Designing a minibinder for methylglutaconyl-CoA hydratase

Target sequence: MDIDDRGVAYVTFNRPIVHNAMSADFIQEMQHICATVELDAAVRVVVLTGAGKTFCAGGDLKWMENNISKTRAQRVEETIKLAKMLAALNNLSKPIIGRIQGPAYGGGVGMVSVCDINIGVETAKFALTEVKLGLTPATISPYVVKRIGAANARRNFLNARVFGATEAKTIGLLTDVVTVGELDQAIETEVKMILKCAPGAIASTKKLIDYVDTHTAEENAIYTADNLADAWETEEGKEGIEAFLNKRKASWA

Starting binder: SEYEFYDLMPIDAFEDLIEFGRVSPADRRFFEETLEEMDEYNRRNGGSERLARAIDETREMLRRLR

This is the structural model for those sequences.
């Protein structure tokens, strides 16, 4: 992880020779990165990418072999670690930009699905390959299904089909699709827009999105009124309004 | 060797896309570059014949799309 002077944390999967496969160490390191980033007030945004040609090929072969030889309880315990990693990424109070420089398979699609904004290259390919192995995309399914919807999940989970970046954008897995040469500028554009925004307001808005998506209209009326009332009382809310009215940059910009 | 098995997932995905999907000119370039990187690494690190054959088979499938 490399943090620049603006507070952009660049996180790169760095096992390109094995296509950035998710090992036990990968899972542990990602949990540690999330904990570190969550506590570091200097970090404003995370850019998540892979080294080499593949974003993430999913479960590591060694990890899968070890699971075969385990008891049921041991396999469940290992699977819970993966679930905790995905939850930590999904619930991070800072926005995550996925820089999808190449294909993602299996658990790798899960990694894409927990990023807030995904910019992918036109040649990126995706597949939920678990059923070809007699397994299910169990741990990633809450995130992938929420991202692409149940109909698209039924279309793509049951035959392990490979689909491309344009279709991934259409179904919501990717936010936008660009050429390889355009990728870094597209990421930088998203970073710059985020850096103009109040970090506390972003964190609260990320929680707001998750709440309203999972609650009734009555619950949401009360929650949203309280959420906005709380926002008016923050130091960020005071600074943001004052800066705007005086035609100056806010302190976080 | 260890890298041999990790290359099989991307190769399987390339083959499925060639067989059942569509391969653009940009996709073709990406697959060819990826296969060459795999092939070069394989030659430097023990030369798995199984992986070399899998790479060559995928190259042949890709060539037939012309």
């Amino acid at each position: 992880m490399d943090i620049d002077d603006r507070g952009v944390a660049y996180v790169t999967f760095n096992r390109p020779i094995v296509h950035n496969a998710m090992s036990a160490d990968f899972i542990q390191e990602m949990q540690h990165i999330c904990a570190t980033v969550e506590l570091d007030a200097a970090v404003r945004v995370v850019v998540l990418t892979g080294a080499g040609k593949t974003f993430c090929a999913g479960g590591d072969l060694k990890w899968m072999e070890n699971n075969i030889s385990k008891t049921r309880a041991q396999r469940v315990e290992e699977t819970i670690k993966l679930a905790k990693m995905l939850a930590a990424l999904n619930n991070l109070s800072k926005p995550i930009i996925g820089r999808i420089q190449g294909p993602a398979y299996g658990g790798g699609v899960g990694m894409v699905s927990v990023c807030d904004i995904n910019i992918g290259v036109e040649t990126a390919k995706f597949a939920l390959t678990e059923v070809k192995l007699g397994l299910t995309p169990a741990t990633i399914s809450p995130y992938v299904v929420k991202r692409i919807g149940a109909a698209n999940a039924r279309r793509n989970f049951l035959n392990a089909r490979v689909f491309g970046a344009t279709e991934a954008k259409t179904i919501g897995l990717l936010t936008d699709v660009v050429t390889v040469g355009e990728l870094d500028q597209a990421i930088e554009t998203e970073v710059k827009m985020i850096l103009k925004c109040a970090p506390g307001a972003i964190a609260s808005t990320k929680k707001l999105i998750d709440y309203v998506d999972t609650h009734t209209a009555e619950e949401n009326a009360i929650y949203t009124a309280d959420n906005l009332a709380d926002a008016w009382e923050t130091e960020e809310g005071k600074e943001g309004i004052e800066a705007f009215l005086n035609k100056r940059k806010a302190s976080w910009a | 060797s260890e890298y041999e098995f990790y290359d099989l997932m991307p190769i399987d995905a390339f083959e499925d896309l060639i067989e059942f999907g569509r391969v653009s000119p940009a996709d073709r370039r990406f697959f060819e570059e990826t296969l060459e990187e795999m092939d070069e690494y394989n030659r430097r690190n023990g030369g798995s014949e199984r992986l070399a054959r899998a790479i060559d088979e995928t190259r042949e499938m890709l060539r037939r799309l012309r």

All structures and outcomes here are computed rather than measured, and each shift in binding reflects how a model judges that variant's interface.

Step 1. Problem: What do p.Phe5Trp, p.Tyr6His, p.Met9Arg and p.Asp16Glu do to the starting binder? In its first helix, Phe5 touches target Leu61, while Tyr6 contacts Val18, Ala21 and Leu61 and hydrogen-bonds to Asp60. Met9 meets target Tyr105 and Thr129, and Asp16 forms a salt bridge with Lys132. Solution: The set is predicted to improve binding and is kept. Trp5 also reaches target Met64, and Glu16 retains the salt bridge. New hydrogen bonds run to the target's backbone: His6 to Leu61, Arg9 to Ala57 and Gly59, and Glu16 to Val162. Longer side chains at 9 and 16 may help reach it, though the changes share the credit.

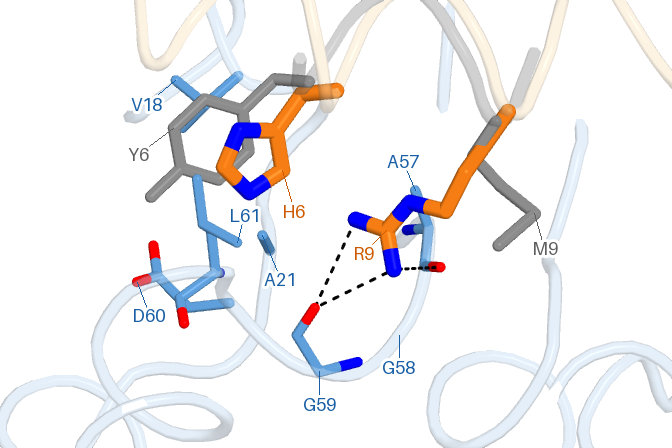
Binder changes p.Tyr6His and p.Met9Arg near target Val18, Ala21 and Ala57 to Leu61, with old side chains gray, new ones orange and target residues blue. Only one of the repeated predictions is pictured each time, with dashes for its possible hydrogen bonds; a bond that most other predictions lack is treated as absent in the text.

Step 2. Problem: Do p.Phe20Ile and p.Met61Ala, in the binder's first and third helices, matter? Neither old residue touches the target consistently. Solution: The variant outperforms the best design so far in silico, and both changes stay. The new residues also lack lasting target contacts, leaving the gain unexplained.

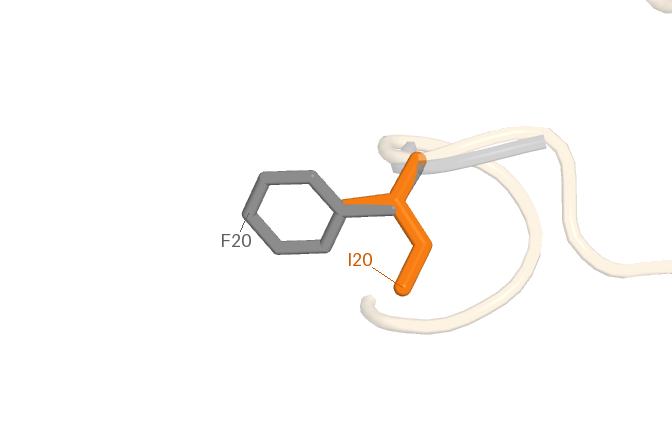
Binder change p.Phe20Ile, with no target residue near enough to draw.

Step 3. Problem: How does p.His6Phe fare? Binder His6 rests against target Val18, Asp60 and Leu61, bonding to Leu61's backbone. Solution: It is predicted to diminish binding sharply, so His6 stays. Phe6 only grazes Leu61, and binder Glu2 loses its contacts, although Thr34 and Met38 gain some. A ring unable to hydrogen-bond probably suits this target loop poorly.

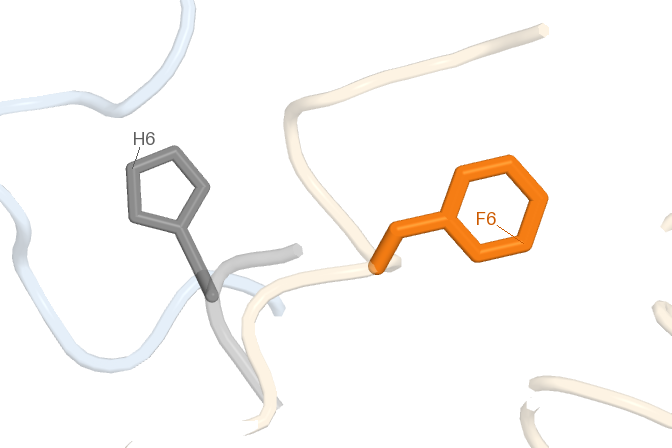
Binder change p.His6Phe, with the old binder laid onto the new pose and no target residue in drawing range.

Step 4. Problem: What follows from p.His6Val, p.Ala13Val, p.Glu16Trp and p.Glu37Tyr? Binder His6 bonds to target Leu61, Ala13 touches Tyr105 and Val162, Glu16 holds Lys132 and Val162, and second-helix Glu37 meets Lys53. Solution: This variant underperforms in silico and is dropped. It docks differently, with Tyr37 against target Glu29, His32, Ile33 and Thr36, Val6 brushing Ala87 and Asn91, and Val13 and Trp16 disengaged. Losing polar anchors may release the original pose.

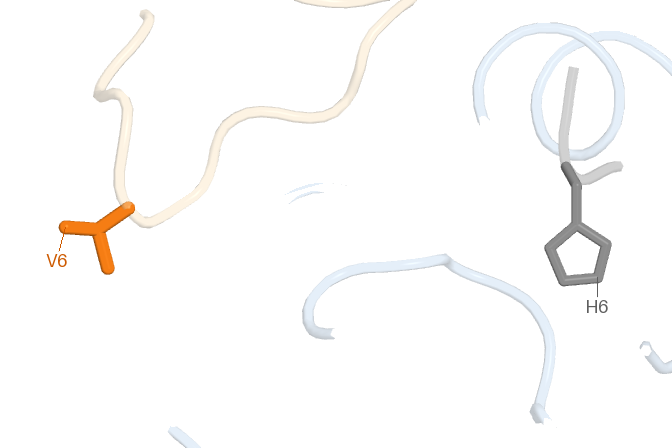
Binder change p.His6Val, with the old binder superimposed on the new pose and no target residue close enough to show.

Step 5. Problem: What about p.Arg9Lys, p.Ala26Gly and p.Phe30Ile? Binder Arg9 bonds to target Ala57 and Gly59. In the second helix, Ala26 skims target Glu122 and Thr123, and Phe30 lies against Lys53, Pro103 and Thr123. Solution: The result is expected to be a much weaker binder and is discarded. Lys9 keeps the hydrogen bonds but stops packing on Ala57, Gly26 only brushes Thr123, and Ile30 retains just Thr123. Thinner packing could be responsible, as could glycine loosening the helix.

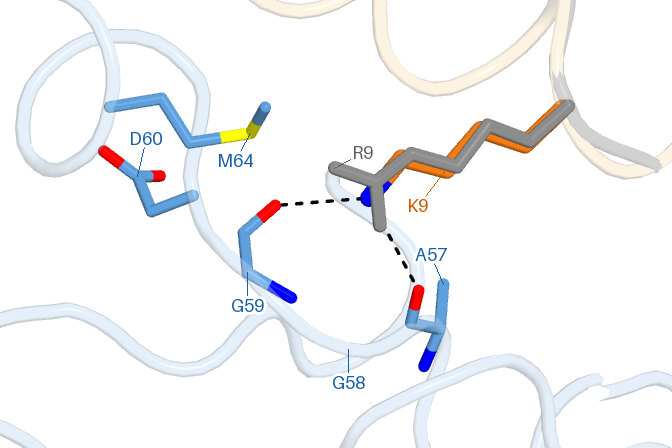
Binder change p.Arg9Lys beside target Ala57 to Asp60 and Met64.

Step 6. Problem: How do p.Arg9Leu, p.Ala13Gln, p.Glu16Asn and p.Phe30Leu combine? Binder Arg9 and Glu16 bond to the target's backbone, Ala13 touches its Tyr105 and Val162, and Phe30 covers its Pro103 patch. Solution: They are predicted to impair binding severely, and none is kept. No reliable pose emerges. Leucine cannot make arginine's side-chain hydrogen bonds, and asparagine cannot form a salt bridge, so either loss may contribute.

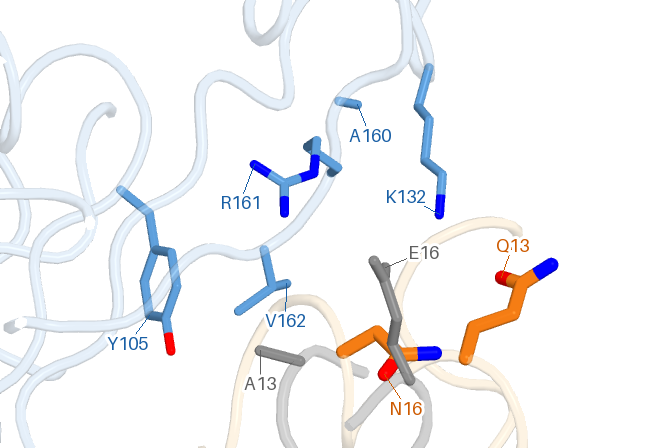
Binder changes p.Glu16Asn and p.Ala13Gln near target Tyr105, Lys132 and Ala160 to Val162.

Step 7. Problem: What happens with p.Trp5Leu, p.Glu16Val and p.Tyr41Phe? Binder Trp5 leans on target Leu61 and Met64, Glu16 pairs with Lys132, and second-helix Tyr41 touches Ile17. Solution: The trio underperforms badly in silico and is set aside. Its placement is too uncertain to read, but the smaller side chain at 5 and lost charge at 16 are plausible causes.

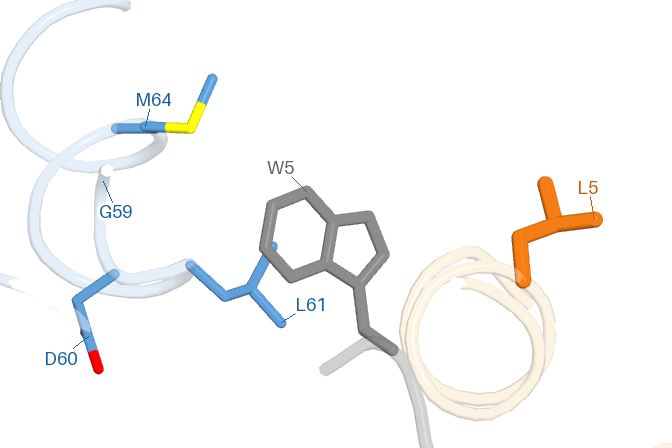
Binder change p.Trp5Leu, laid onto the earlier design's pose, beside target Gly59 to Leu61 and Met64.

Step 8. Problem: What does restoring the starting residue through p.His6Tyr do? Binder His6 still contacts target Val18, Asp60 and Leu61. Solution: A weaker binder is expected, so histidine remains. Tyr6 adds target Ala21 and hydrogen-bonds to Asp60 instead of Leu61's backbone, while binder Glu2 loses its contacts. Tyrosine's polar group may explain why the setback is milder than with phenylalanine, but the compact histidine seems to fit best.

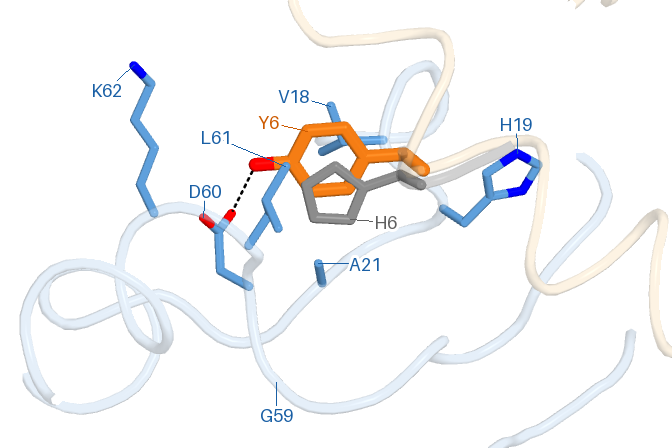
Binder change p.His6Tyr among target Val18, His19, Ala21 and Gly59 to Lys62.

Step 9. Problem: Where do p.Asp7Leu, p.Glu16Leu and p.Phe30Met lead? Binder Asp7 hydrogen-bonds to target His19, Glu16 pairs with Lys132, and Phe30 meets Lys53, Pro103 and Thr123. Solution: Binding is predicted to diminish greatly, and the changes are dropped. The model cannot place this variant with confidence, perhaps because hydrophobic leucines replace acids that had polar partners.

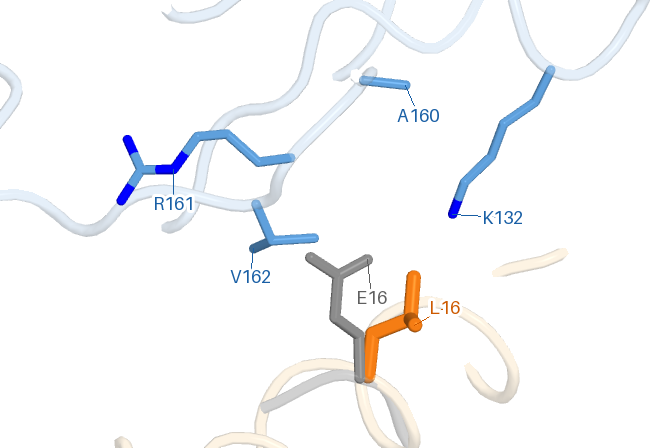
Binder change p.Glu16Leu, overlaid on the earlier design's pose, near target Lys132 and Ala160 to Val162.

Step 10. Problem: What is the effect of p.Pro10Val? Binder Pro10, within the first helix, touches target His19 and Tyr105. Solution: The change is predicted to boost binding and carries forward. Val10 touches only His19, and binder His6, Arg9 and Ala13 each lose some packing, so contacts do not account for the gain. Removing proline may let the helix form more regularly.

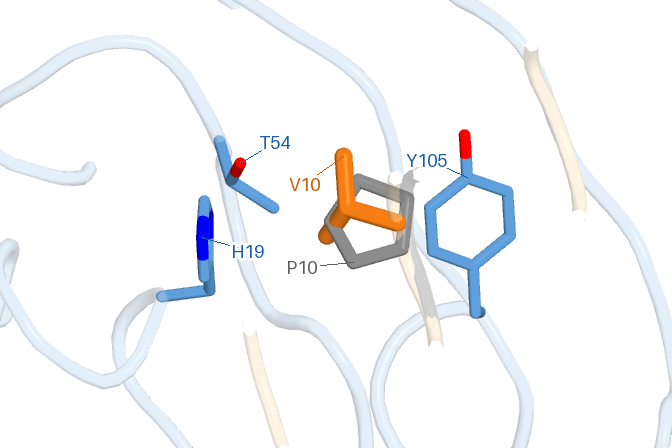
Binder change p.Pro10Val near target His19, Thr54 and Tyr105.

Step 11. Problem: How do p.His6Tyr, p.Val10Ile, p.Leu17Gln and p.Glu37Val fare together? Binder His6 bonds to target Leu61, Val10 touches His19, Leu17 meets Lys125 and Val162, and Glu37 lies against Lys53. Solution: They heavily underperform the best design so far in silico and are abandoned. Tyr6 bonds to both Asp60 and Leu61, Ile10 adds Tyr105, and Gln17 keeps leucine's neighbors, while Val37 loses Lys53. Removing the acid beside that lysine, or making position 17 polar, may outweigh the added contacts.

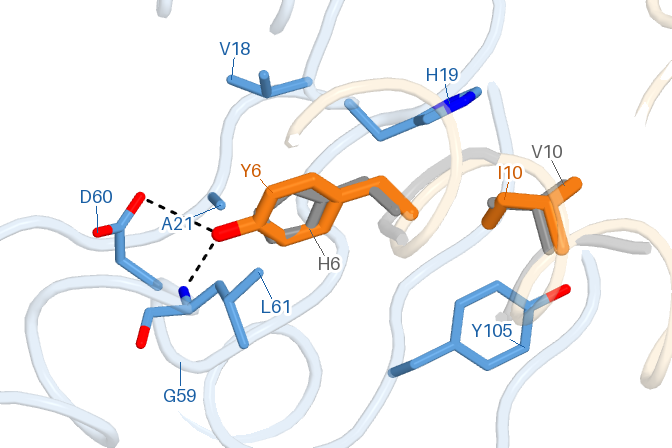
Binder changes p.His6Tyr and p.Val10Ile near target Val18, His19, Ala21, Asp60, Leu61 and Tyr105.

Step 12. Problem: What comes of p.Val10Leu, p.Glu16Asp and p.Asp27Asn? Binder Val10 touches target His19, while Glu16 and second-helix Asp27 form salt bridges with Lys132 and Lys125, respectively. Solution: A far weaker binder is expected, and none of these stays. No dependable pose appears. Asn27 lacks the charge, and Asp16, as in the starting design, may fall short of Val162's backbone.

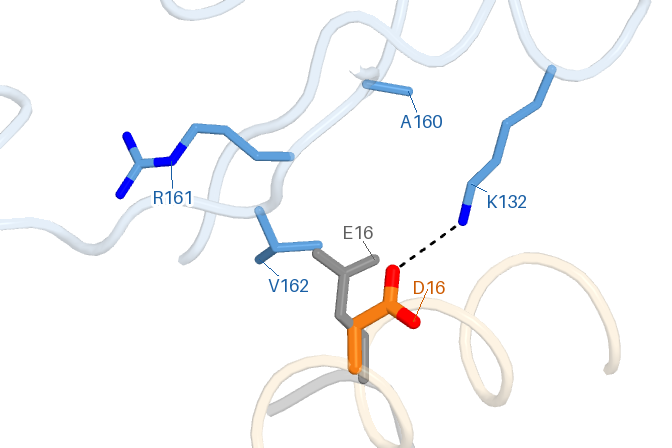
Binder change p.Glu16Asp beside target Lys132 and Ala160 to Val162.

Step 13. Problem: Does p.Tyr3Phe make a difference? Binder Tyr3, early in the first helix, only grazes target Ile17 and Val18. Solution: Predicted binding is essentially unchanged, and Tyr3 is retained. Phe3 makes the same glancing contact, suggesting that the hydroxyl contributes little.

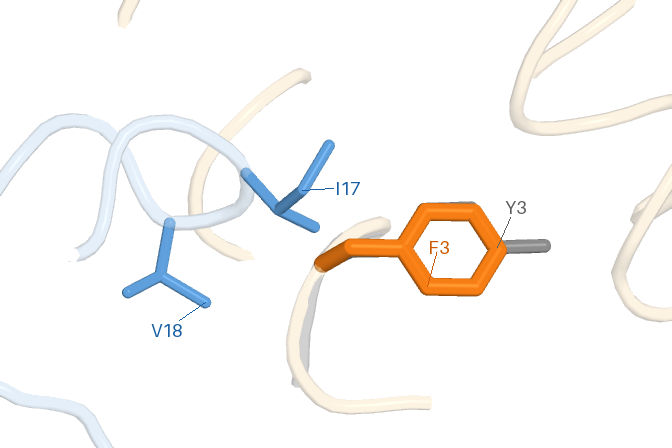
Binder change p.Tyr3Phe next to target Ile17 and Val18.

Step 14. Problem: What do p.Trp5Met, p.Ala13Gln and p.Tyr41Arg bring? Binder Trp5 rests on target Leu61, Ala13 on Tyr105, and Tyr41 on Ile17. Solution: They are predicted to impair binding markedly and are left behind. The pose is unresolved, so causes are speculative: aromatic rings may suit those aliphatic partners better, or glutamine may crowd Tyr105.

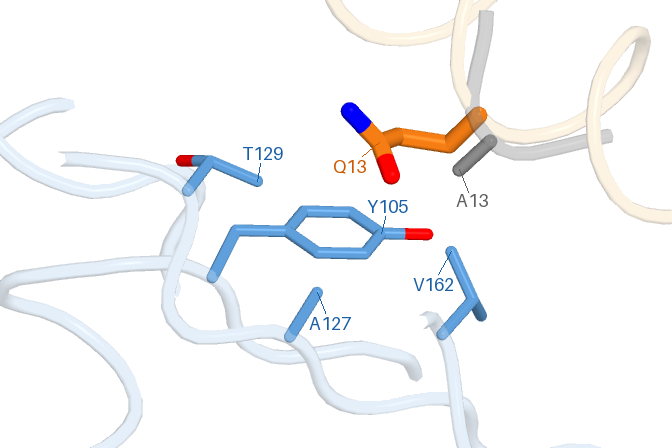
Binder change p.Ala13Gln near target Tyr105, Ala127, Thr129 and Val162.

Step 15. Problem: What results from p.Glu2Ser, p.Glu4Asp and p.Glu15Lys? Binder Glu2, just before the first helix, pairs with target Arg15 and touches Val18, but sits near the like-charged Asp60. Binder Glu4 and Glu15 have no persistent target contacts. Solution: The variant outperforms the best design so far in silico and replaces it. Ser2 settles against target Leu61, binder His6 and Arg9 regain their packing on Leu61 and Ala57, and Asp4 and Lys15 stay clear of the target. Relieving repulsion near Asp60 may be worth the lost salt bridge, though no change is tested alone.

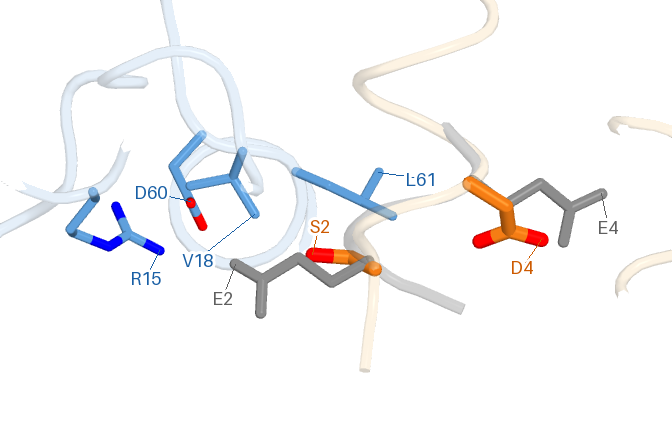
Binder changes p.Glu2Ser and p.Glu4Asp near target Arg15, Val18, Asp60 and Leu61.

The best design overall combines steps 1, 2, 10 and 15. Its interface is modelled confidently, and it is expected to be a much stronger binder than the starting design.

Final binder: SSYDWHDLRVIDAFKELIEIGRVSPADRRFFEETLEEMDEYNRRNGGSERLARAIDETREALRRLR

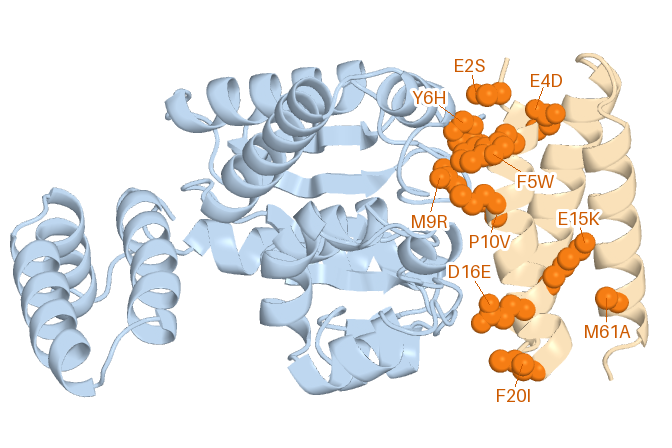
The final complex, with the target pale blue, the binder pale orange and side chains that differ from the start as orange spheres.

For this target, the predictions favor a first helix that hydrogen-bonds to backbone atoms in the target's loops. Binder position 6 prefers histidine over tyrosine or phenylalanine, and position 10 prefers valine over proline, both supported by single changes. Evidence from combined changes points to arginine at 9 for target Ala57 and Gly59, and glutamate at 16 for Lys132 and Val162. Around them, the favored design places Trp5 on target Leu61, Asp7 by His19, a small Ala13 on Tyr105 and Leu17 on Val162.

In the binder's second helix, the predictions favor aromatic Phe30 over target Pro103 and Tyr41 against Ile17, with acids facing target lysines: Asp27 for Lys125, and Glu33 and Glu37 for Lys53. They suggest avoiding hydrophobic replacements for the polar anchors, loss of the rings at 5 and 30, bulk at 13 and, tentatively, an acid at 2 near target Asp60.